Student: The target is the DUF465 domain-containing protein from Aliiruegeria lutimaris.

Target sequence: MDFKKFTARMHDYHERLEKHKAHPIESCHVREILARLEAKEAQLQAKLDAAHKQDKRERISGKLKTVGTQISRARHLLREVENAA

Starting minibinder: MTEEEFIKKMEKERKEILKEEIKKYPDHKKMSEEELEKAVKQFKRYFQLKLIGAQIEVEEHPKDANKILQKAVKEMQKYFESLLEEAAKKKKQ

Modelled complex:
């Protein structure tokens, strides 16, 4: 999936949350976000596996670290939302 | 600004928002302790989504990290304020 499309969907989701004050966070939305982050991680890993130049490998590794922390946060959030339901 | 610095600043702002917005509400007239705890818990969940979204925006526009941070702070303030307003309404009913 195109990460730019994912970013736009995150922005749209936050805008809808603001319009619907106090709207509870839905597990289906968190699951969609998590799935997209996991797809991005796989895409970045494939790019890293194919990369030979050190500067490119370092940039991709940095992006993988960031996406890993985002996945960890999304998984934690998903558990909290599902446990509260 | 580094990813770690951005996360730390976002977490600092979350703590400040909790502290300052709750201080604005006279607790004995507007909400129970139970309703406040629900609002705080909901805000912490919202924060996790906001942090992920803000990090993505910084990745796309690294030079705008401070602008993205300030926008996120305003949005978090509005969201928590609305949670406190909803909690106060339930106390009155």
């Amino acid at each position: 999936m195109d990460f730019k499309k994912f970013t736009a969907r995150m922005h749209d989701y936050h805008e809808r949350l603001e319009k619907h004050k106090a709207h509870p966070i839905e597990s289906c939305h968190v699951r969609e976000i998590l799935a997209r982050l996991e797809a991005k991680e796989a895409q970045l890993q494939a790019k890293l596996d194919a990369a030979h130049k050190q500067d490119k490998r370092e940039r991709i590794s940095g992006k993988l670290k960031t996406v890993g922390t985002q996945i960890s946060r999304a998984r934690h959030l998903l558990r909290e939302v599902e446990n509260a339901a | 600004m580094t990813e770690e610095e951005f996360i730390k600043k976002m977490e600092k702002e979350r703590k400040e928002i909790l502290k300052e917005e709750i201080k604005k509400y006279p607790d004995h007239k507007k909400m129970s302790e139970e309703e406040l705890e629900k609002a705080v818990k909901q805000f912490k969940r919202y924060f996790q989504l906001k942090l992920i979204g803000a990090q993505i925006e910084v990745e796309e526009h690294p030079k705008d990290a401070n602008k993205i941070l300030q926008k996120a702070v305003k949005e978090m303030q509005k969201y928590f304020e609305s949670l406190l307003e909803e909690a106060a309404k339930k106390k009155k009913q």

Tutor: Every structure here, and every rise, fall or tie in binding, is computed rather than measured.

Student: The first step is Y46Q, in the binder's second helix, where the tyrosine rests against the target's L17. Is predicted binding gained or reduced?

Tutor: Reduced, so we keep the starting design. No reliable bound arrangement emerges. A smaller, polar glutamine probably cannot replace the ring's nonpolar surface.

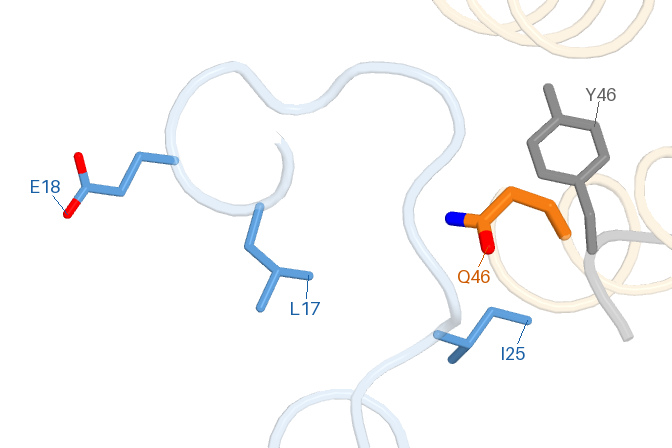
Y46Q near the target's L17, E18 and I25, with the old side chain gray, the new one orange and target residues blue. Each close-up shows one of several predicted models, with close polar atoms joined by dashes; the discussion ignores those that don't recur across predictions.

Student: In the same helix, G53 grazes the target's M10 and H14, and Q55 its T66, Q70 and R73. What does G53Q+Q55P do to complex formation?

Tutor: It is predicted to be about unaffected, so neither change stays. Q53 finds no lasting partner, while P55 lies against the target's Q70. Proline usually strains a helix, and the contacts don't explain why it is tolerated.

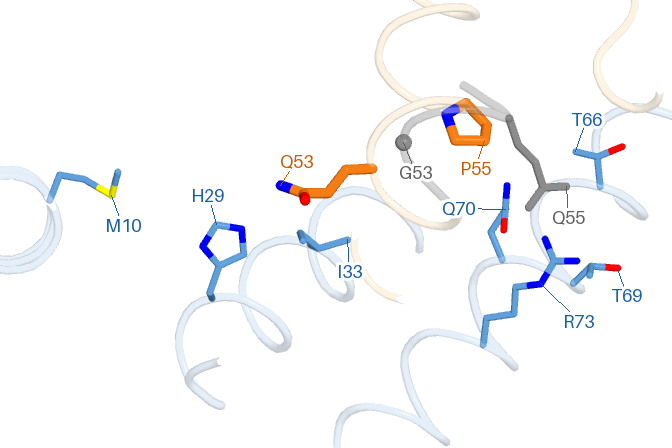
G53Q+Q55P near the target's M10, T66, Q70 and R73.

Student: I only have budget for predicted improvements. E3, in the first helix, touches and hydrogen-bonds to the target's T66. Does E3D qualify?

Tutor: It doesn't; predicted binding is flat. The shorter aspartate keeps the hydrogen bond. The binder shifts, gaining a salt bridge from R45 to the target's E80 but losing packing on the target's Y13, L17 and I25, which may even out.

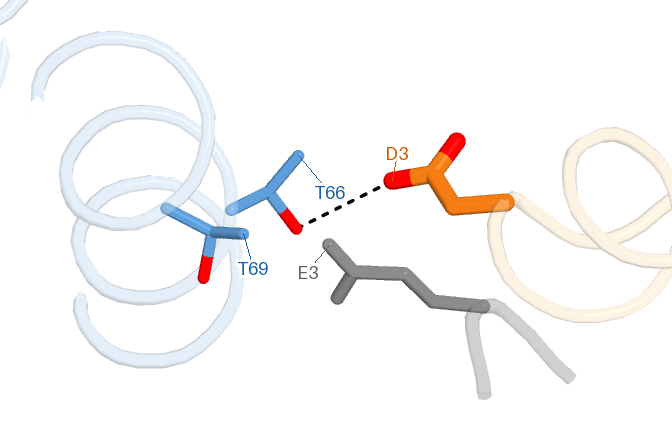
E3D beside the target's T66 and T69.

Student: In the second helix, R45 and Q48 lean on the target's L77, and K50 on its H14. Could R45F+Q48K+K50L boost predicted affinity?

Tutor: No, it likely reduces it, and the model cannot place the binder with confidence. K48 might be repelled by the target's nearby R73, but no change is isolated.

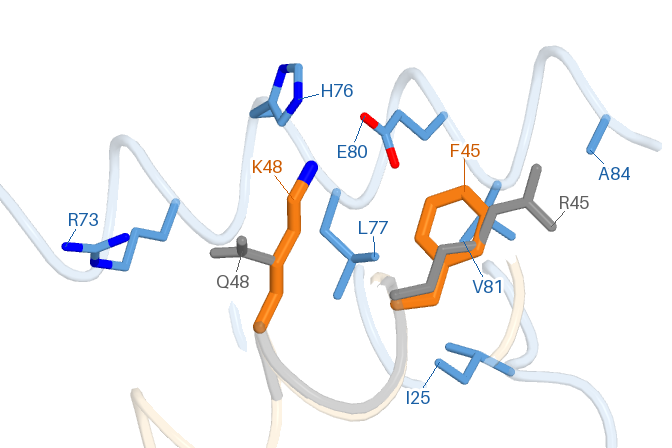
R45F and Q48K overlaid on the earlier pose, near the target's R73, L77 and E80.

Student: S82, in the third helix, touches the target's K21. Does S82L raise or lower predicted binding?

Tutor: It raises it, making this the best design so far. Leucine reaches the target's H20, K21 and A22, where a helix runs into a loop. Covering more of that corner probably outweighs the loss of Y46's contact with the target's L17 and I56's with its T7.

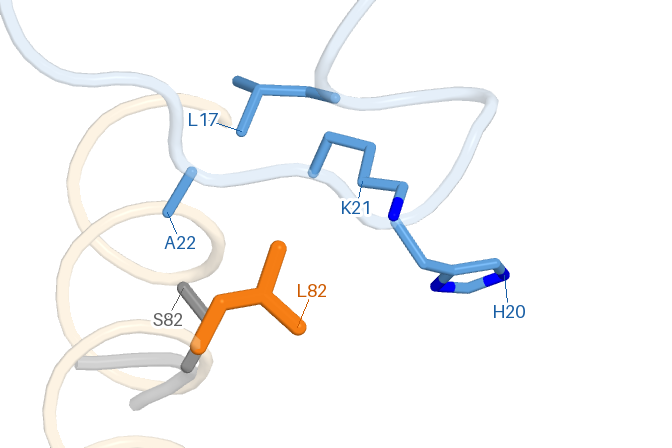
S82L beside the target's H20, K21 and A22.

Student: Now with L82 in place, what is the forecast for E4D? That first-helix glutamate has no regular partner on the target.

Tutor: Complex formation is predicted to stay about the same, and the change is set aside. Aspartate makes no lasting contact either and keeps the charge, so the target presumably sees little difference.

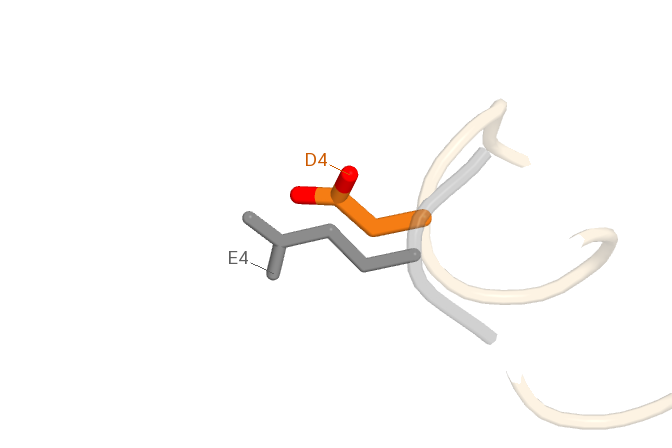
E4D, with no target residue close enough to draw.

Student: Q48 sits against the target's L77, and L83, in the third helix, against its A22. Does Q48W+L83W earn a place in my budget?

Tutor: It doesn't; predicted binding falls sharply, with no dependable pose. Tryptophan may be too bulky at either site, or both.

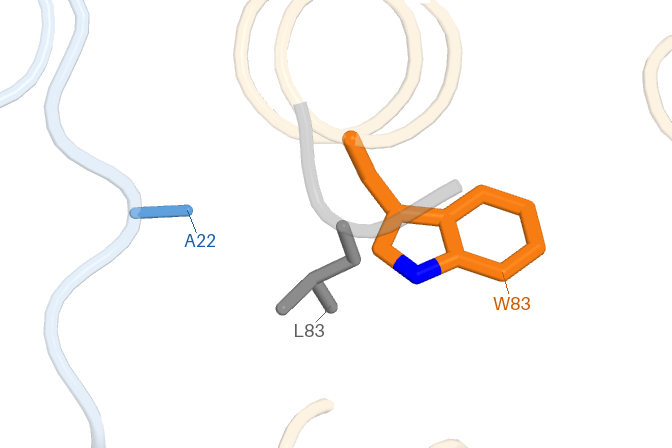
L83W overlaid on the earlier pose, beside the target's A22.

Student: Along the second helix, Q42 brushes the target's P24, I52 lies on its R73 and A74, and E59 forms a salt bridge with its K40 and a hydrogen bond with its Q70. Could Q42Y+I52Y+E59R strengthen modelled binding?

Tutor: No, it likely weakens it greatly, and the complex is left uncertain. Arginine would put a positive charge opposite the target's K40, and Y52 could crowd the neighbouring target helix. Their separate effects are unknown.

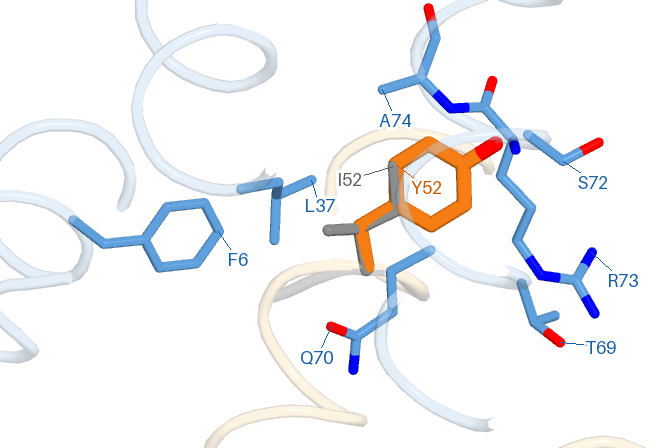
I52Y overlaid on the earlier pose, near the target's L37, Q70, R73 and A74.

Student: L49 nestles among the target's M10, Y13, I25 and L77. I7, in the first helix, just reaches the target's R73, and E60, in the second, its F3. Is predicted binding gained or reduced with I7L+L49E+E60G?

Tutor: Greatly reduced, with no convincing placement. Burying glutamate's charge among nonpolar side chains is the likeliest cause, although glycine could also loosen the helix.

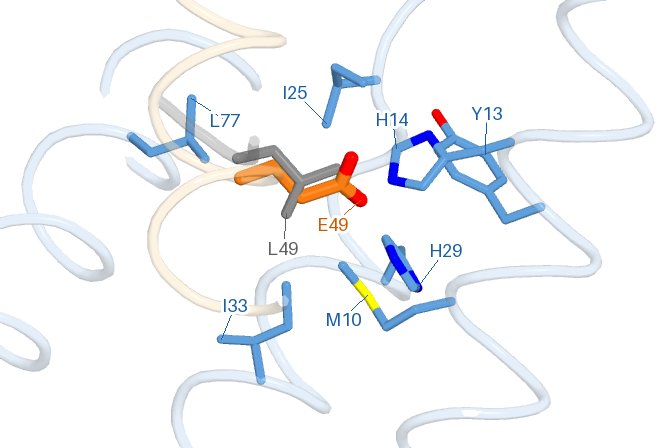
L49E among the target's M10, Y13, I25 and L77.

Student: I7 skims the target's R73, Y46 now rests on its I25, and L82 covers its H20, K21 and A22. How should I7F+Y46F+L82S affect complex formation?

Tutor: It is predicted to be disfavoured. F7 and F46 hardly touch the target. S82 still meets the target's K21 and hydrogen-bonds to its A22 backbone, but covers less. Binder E3 also loses the target's T66, and E59 its salt bridge. Undoing the earlier leucine gain plausibly contributes.

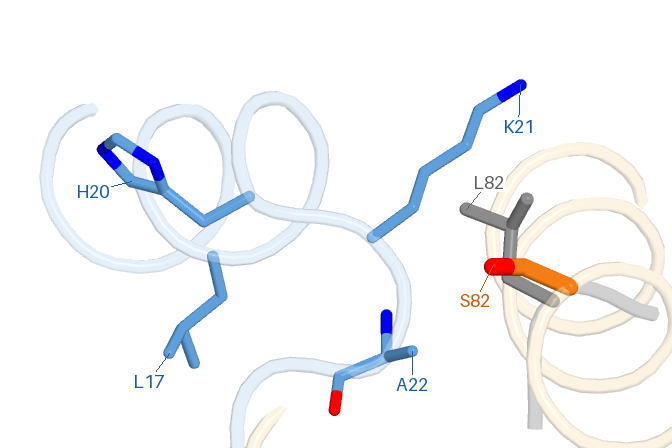
L82S beside the target's H20, K21 and A22.

Student: Is Q48S+I52M+L82K worth paying for? Q48 contacts the target's L77, I52 its R73 and A74, and L82 its H20, K21 and A22.

Tutor: It isn't; predicted binding drops steeply, and no pose is trustworthy. Lysine would bring positive charge beside the target's K21, and serine might fall short of its L77, but the blame cannot be divided.

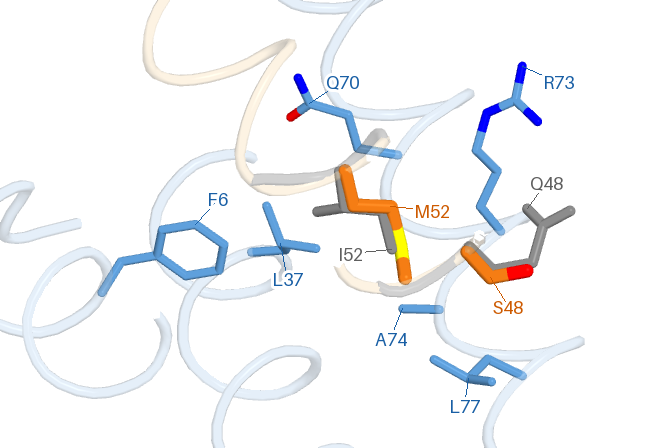
I52M and Q48S overlaid on the earlier pose, near the target's R73, A74 and L77.

Student: Could I7L+Q48L+L49I boost predicted affinity? Again, I7 grazes the target's R73, Q48 meets its L77, and L49 its M10, Y13, I25 and L77.

Tutor: No, it likely cuts it severely. L7 has no steady partner, L48 touches the target's R73 and L77, and I49 its I25, I33 and L77. The binder moves and gains some polar contacts, but L51 and I52 both leave the target's R73, and I52 its A74 too. Side-chain shape may matter here as well as greasiness.

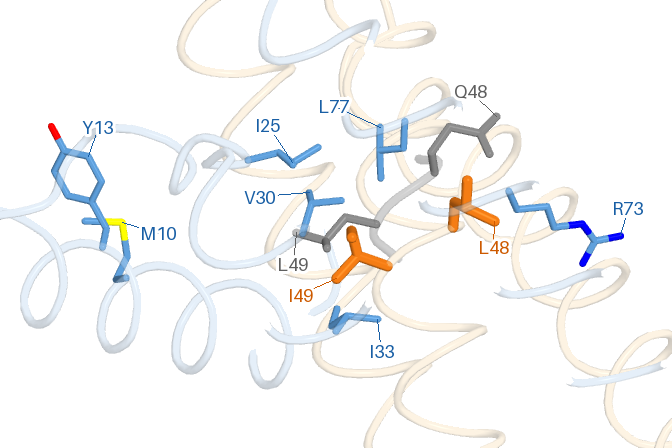
L49I and Q48L near the target's I25, I33, R73 and L77.

Student: L83 leans on the target's A22. Does predicted binding go up or down with L83D alone?

Tutor: Far down, with no credible complex. Aspartate would probably pay to shed water beside the target's nonpolar alanine, and it also supports helices poorly.

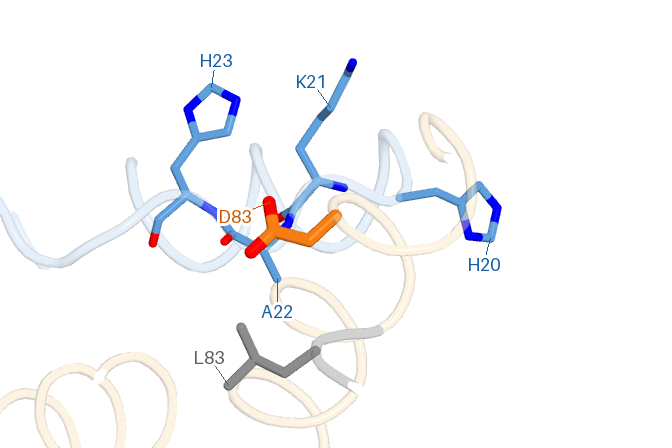
L83D overlaid on the earlier pose, near the target's K21, A22 and H23.

Student: I52 rests on the target's R73 and A74, while Q55 lightly touches its Q70 and R73. What do you expect of I52Q+Q55S?

Tutor: Complex formation is predicted to be strongly disfavoured, and the binder's position is unresolved. Since an earlier design tolerates proline at 55 alongside G53Q, I suspect the loss of a nonpolar side chain at 52.

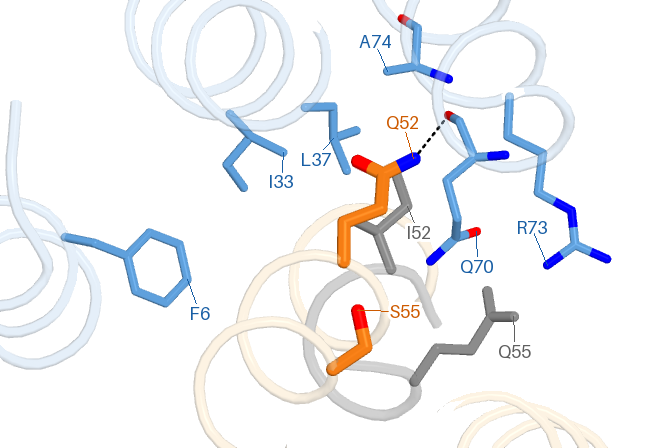
I52Q+Q55S near the target's Q70, R73 and A74.

Student: In the third helix, L83 contacts the target's A22, and E86 currently has no stable partner. Does L83A+E86Q make my budget?

Tutor: It does; predicted binding goes up, and this becomes the best design so far. A83 only brushes the target's A22, while Q86 hydrogen-bonds to that residue's backbone. L82 loses the target's A22, and L49 gains its I33. A small, uncharged residue at 83 may let the glutamine approach, though neither change is tested alone.

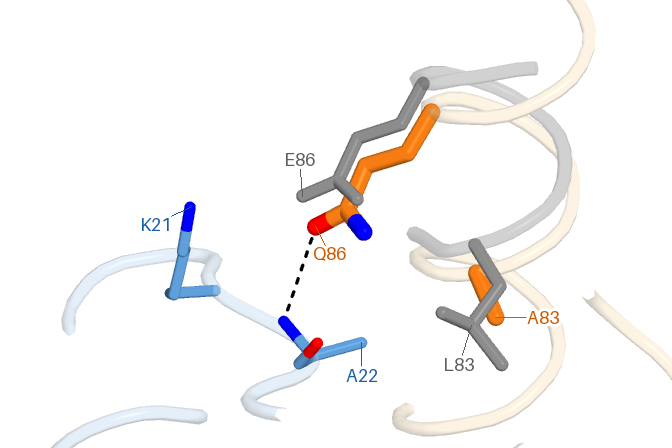
L83A+E86Q beside the target's K21 and A22.

Student: On that design, could E4D+I52L+I56L boost predicted binding? E4 has no steady contact, I52 lies on the target's R73 and A74, and I56 on its F3 and F6.

Tutor: Yes, it likely does, so all three are carried forward. D4 stays unengaged. L52 meets the target's I33, Q70 and A74, and L56 its I33, R36 and L37. Binder R45 adds the target's I25, L49 its V30, and L82 regains its A22, although Q48 loses a hydrogen bond to its R73 and K78 leaves its L17. As E4D alone is neutral, the leucines probably account for the gain, perhaps by fitting better between the target's helices.

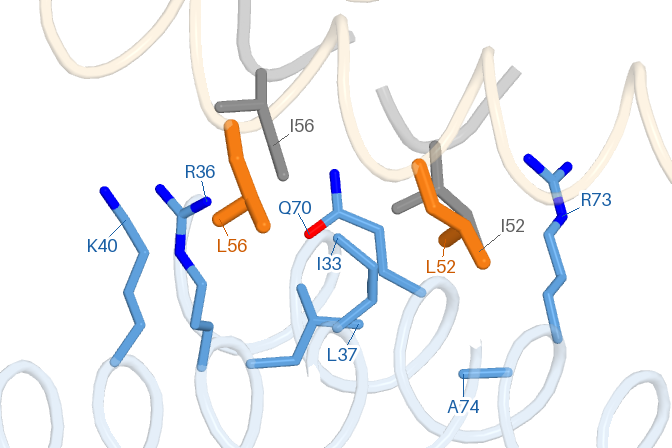
I52L and I56L near the target's I33, R36, L37, Q70 and A74.

Student: The binder's M10, in the first helix, makes no lasting target contact. Is predicted binding gained or reduced with M10E?

Tutor: Greatly reduced. E10 forms a salt bridge with the target's R73, but the binder shifts. E3 trades the target's T66 for its S72, I7 meets its S72 and H76, and L82 leaves its K21. The new charge may pull the binder out of position, or methionine may help the binder's own helices pack.

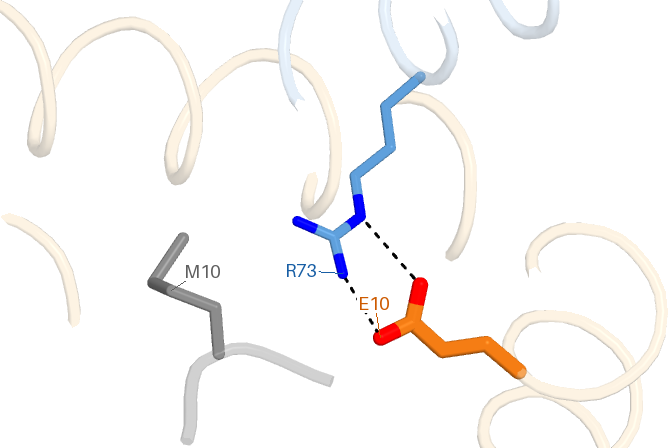
M10E beside the target's R73, with the old binder overlaid on the new pose.

Student: Which design is best overall?

Tutor: The one carrying E4D+I52L+I56L+S82L+L83A+E86Q. It is predicted to bind far better than the start, with a confidently modelled interface.

Final sequence: MTEDEFIKKMEKERKEILKEEIKKYPDHKKMSEEELEKAVKQFKRYFQLKLLGAQLEVEEHPKDANKILQKAVKEMQKYFELALEQAAKKKKQ

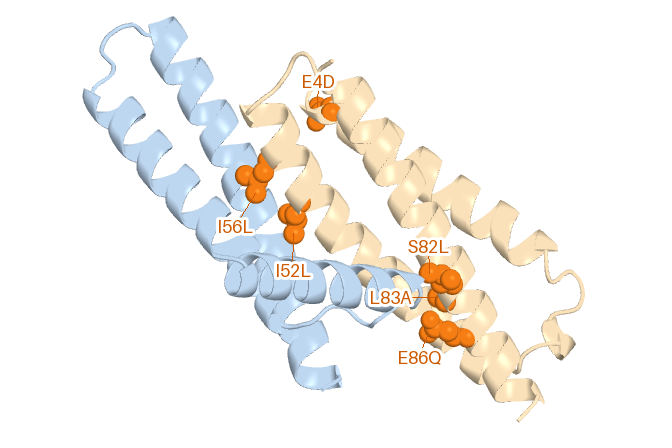
The final complex, with the target pale blue, the binder pale orange and side chains that differ from the start as orange spheres.

Student: So what does this target want from a binder?

Tutor: The predictions favor a nonpolar stripe on the binder's second helix: leucines at 49, 52 and 56, covering the target's I25, V30, I33, L37 and A74. Beside it, they favor tyrosine at 46 on the target's I25, with R45 and Q48 retained against its L77. At the edges, the best design has E59 paired with the target's K40, and hydrogen bonds from Q55 to its Q70, E3 to its T66 and Q42 to its A22 backbone.

Around the target's H20 to H23, they favor leucine at binder position 82 and alanine at 83 together with glutamine at 86. Q86 and the unchanged Y79 hydrogen-bond to the loop's backbone.

They argue against glutamine at 46, aspartate at 83 and glutamate at 10, despite its salt bridge. Less certainly, because these come only in combinations, they discourage polar residues at 49 and 52, large rings at 48, 52 and 83, and positive charges facing the target's lysines.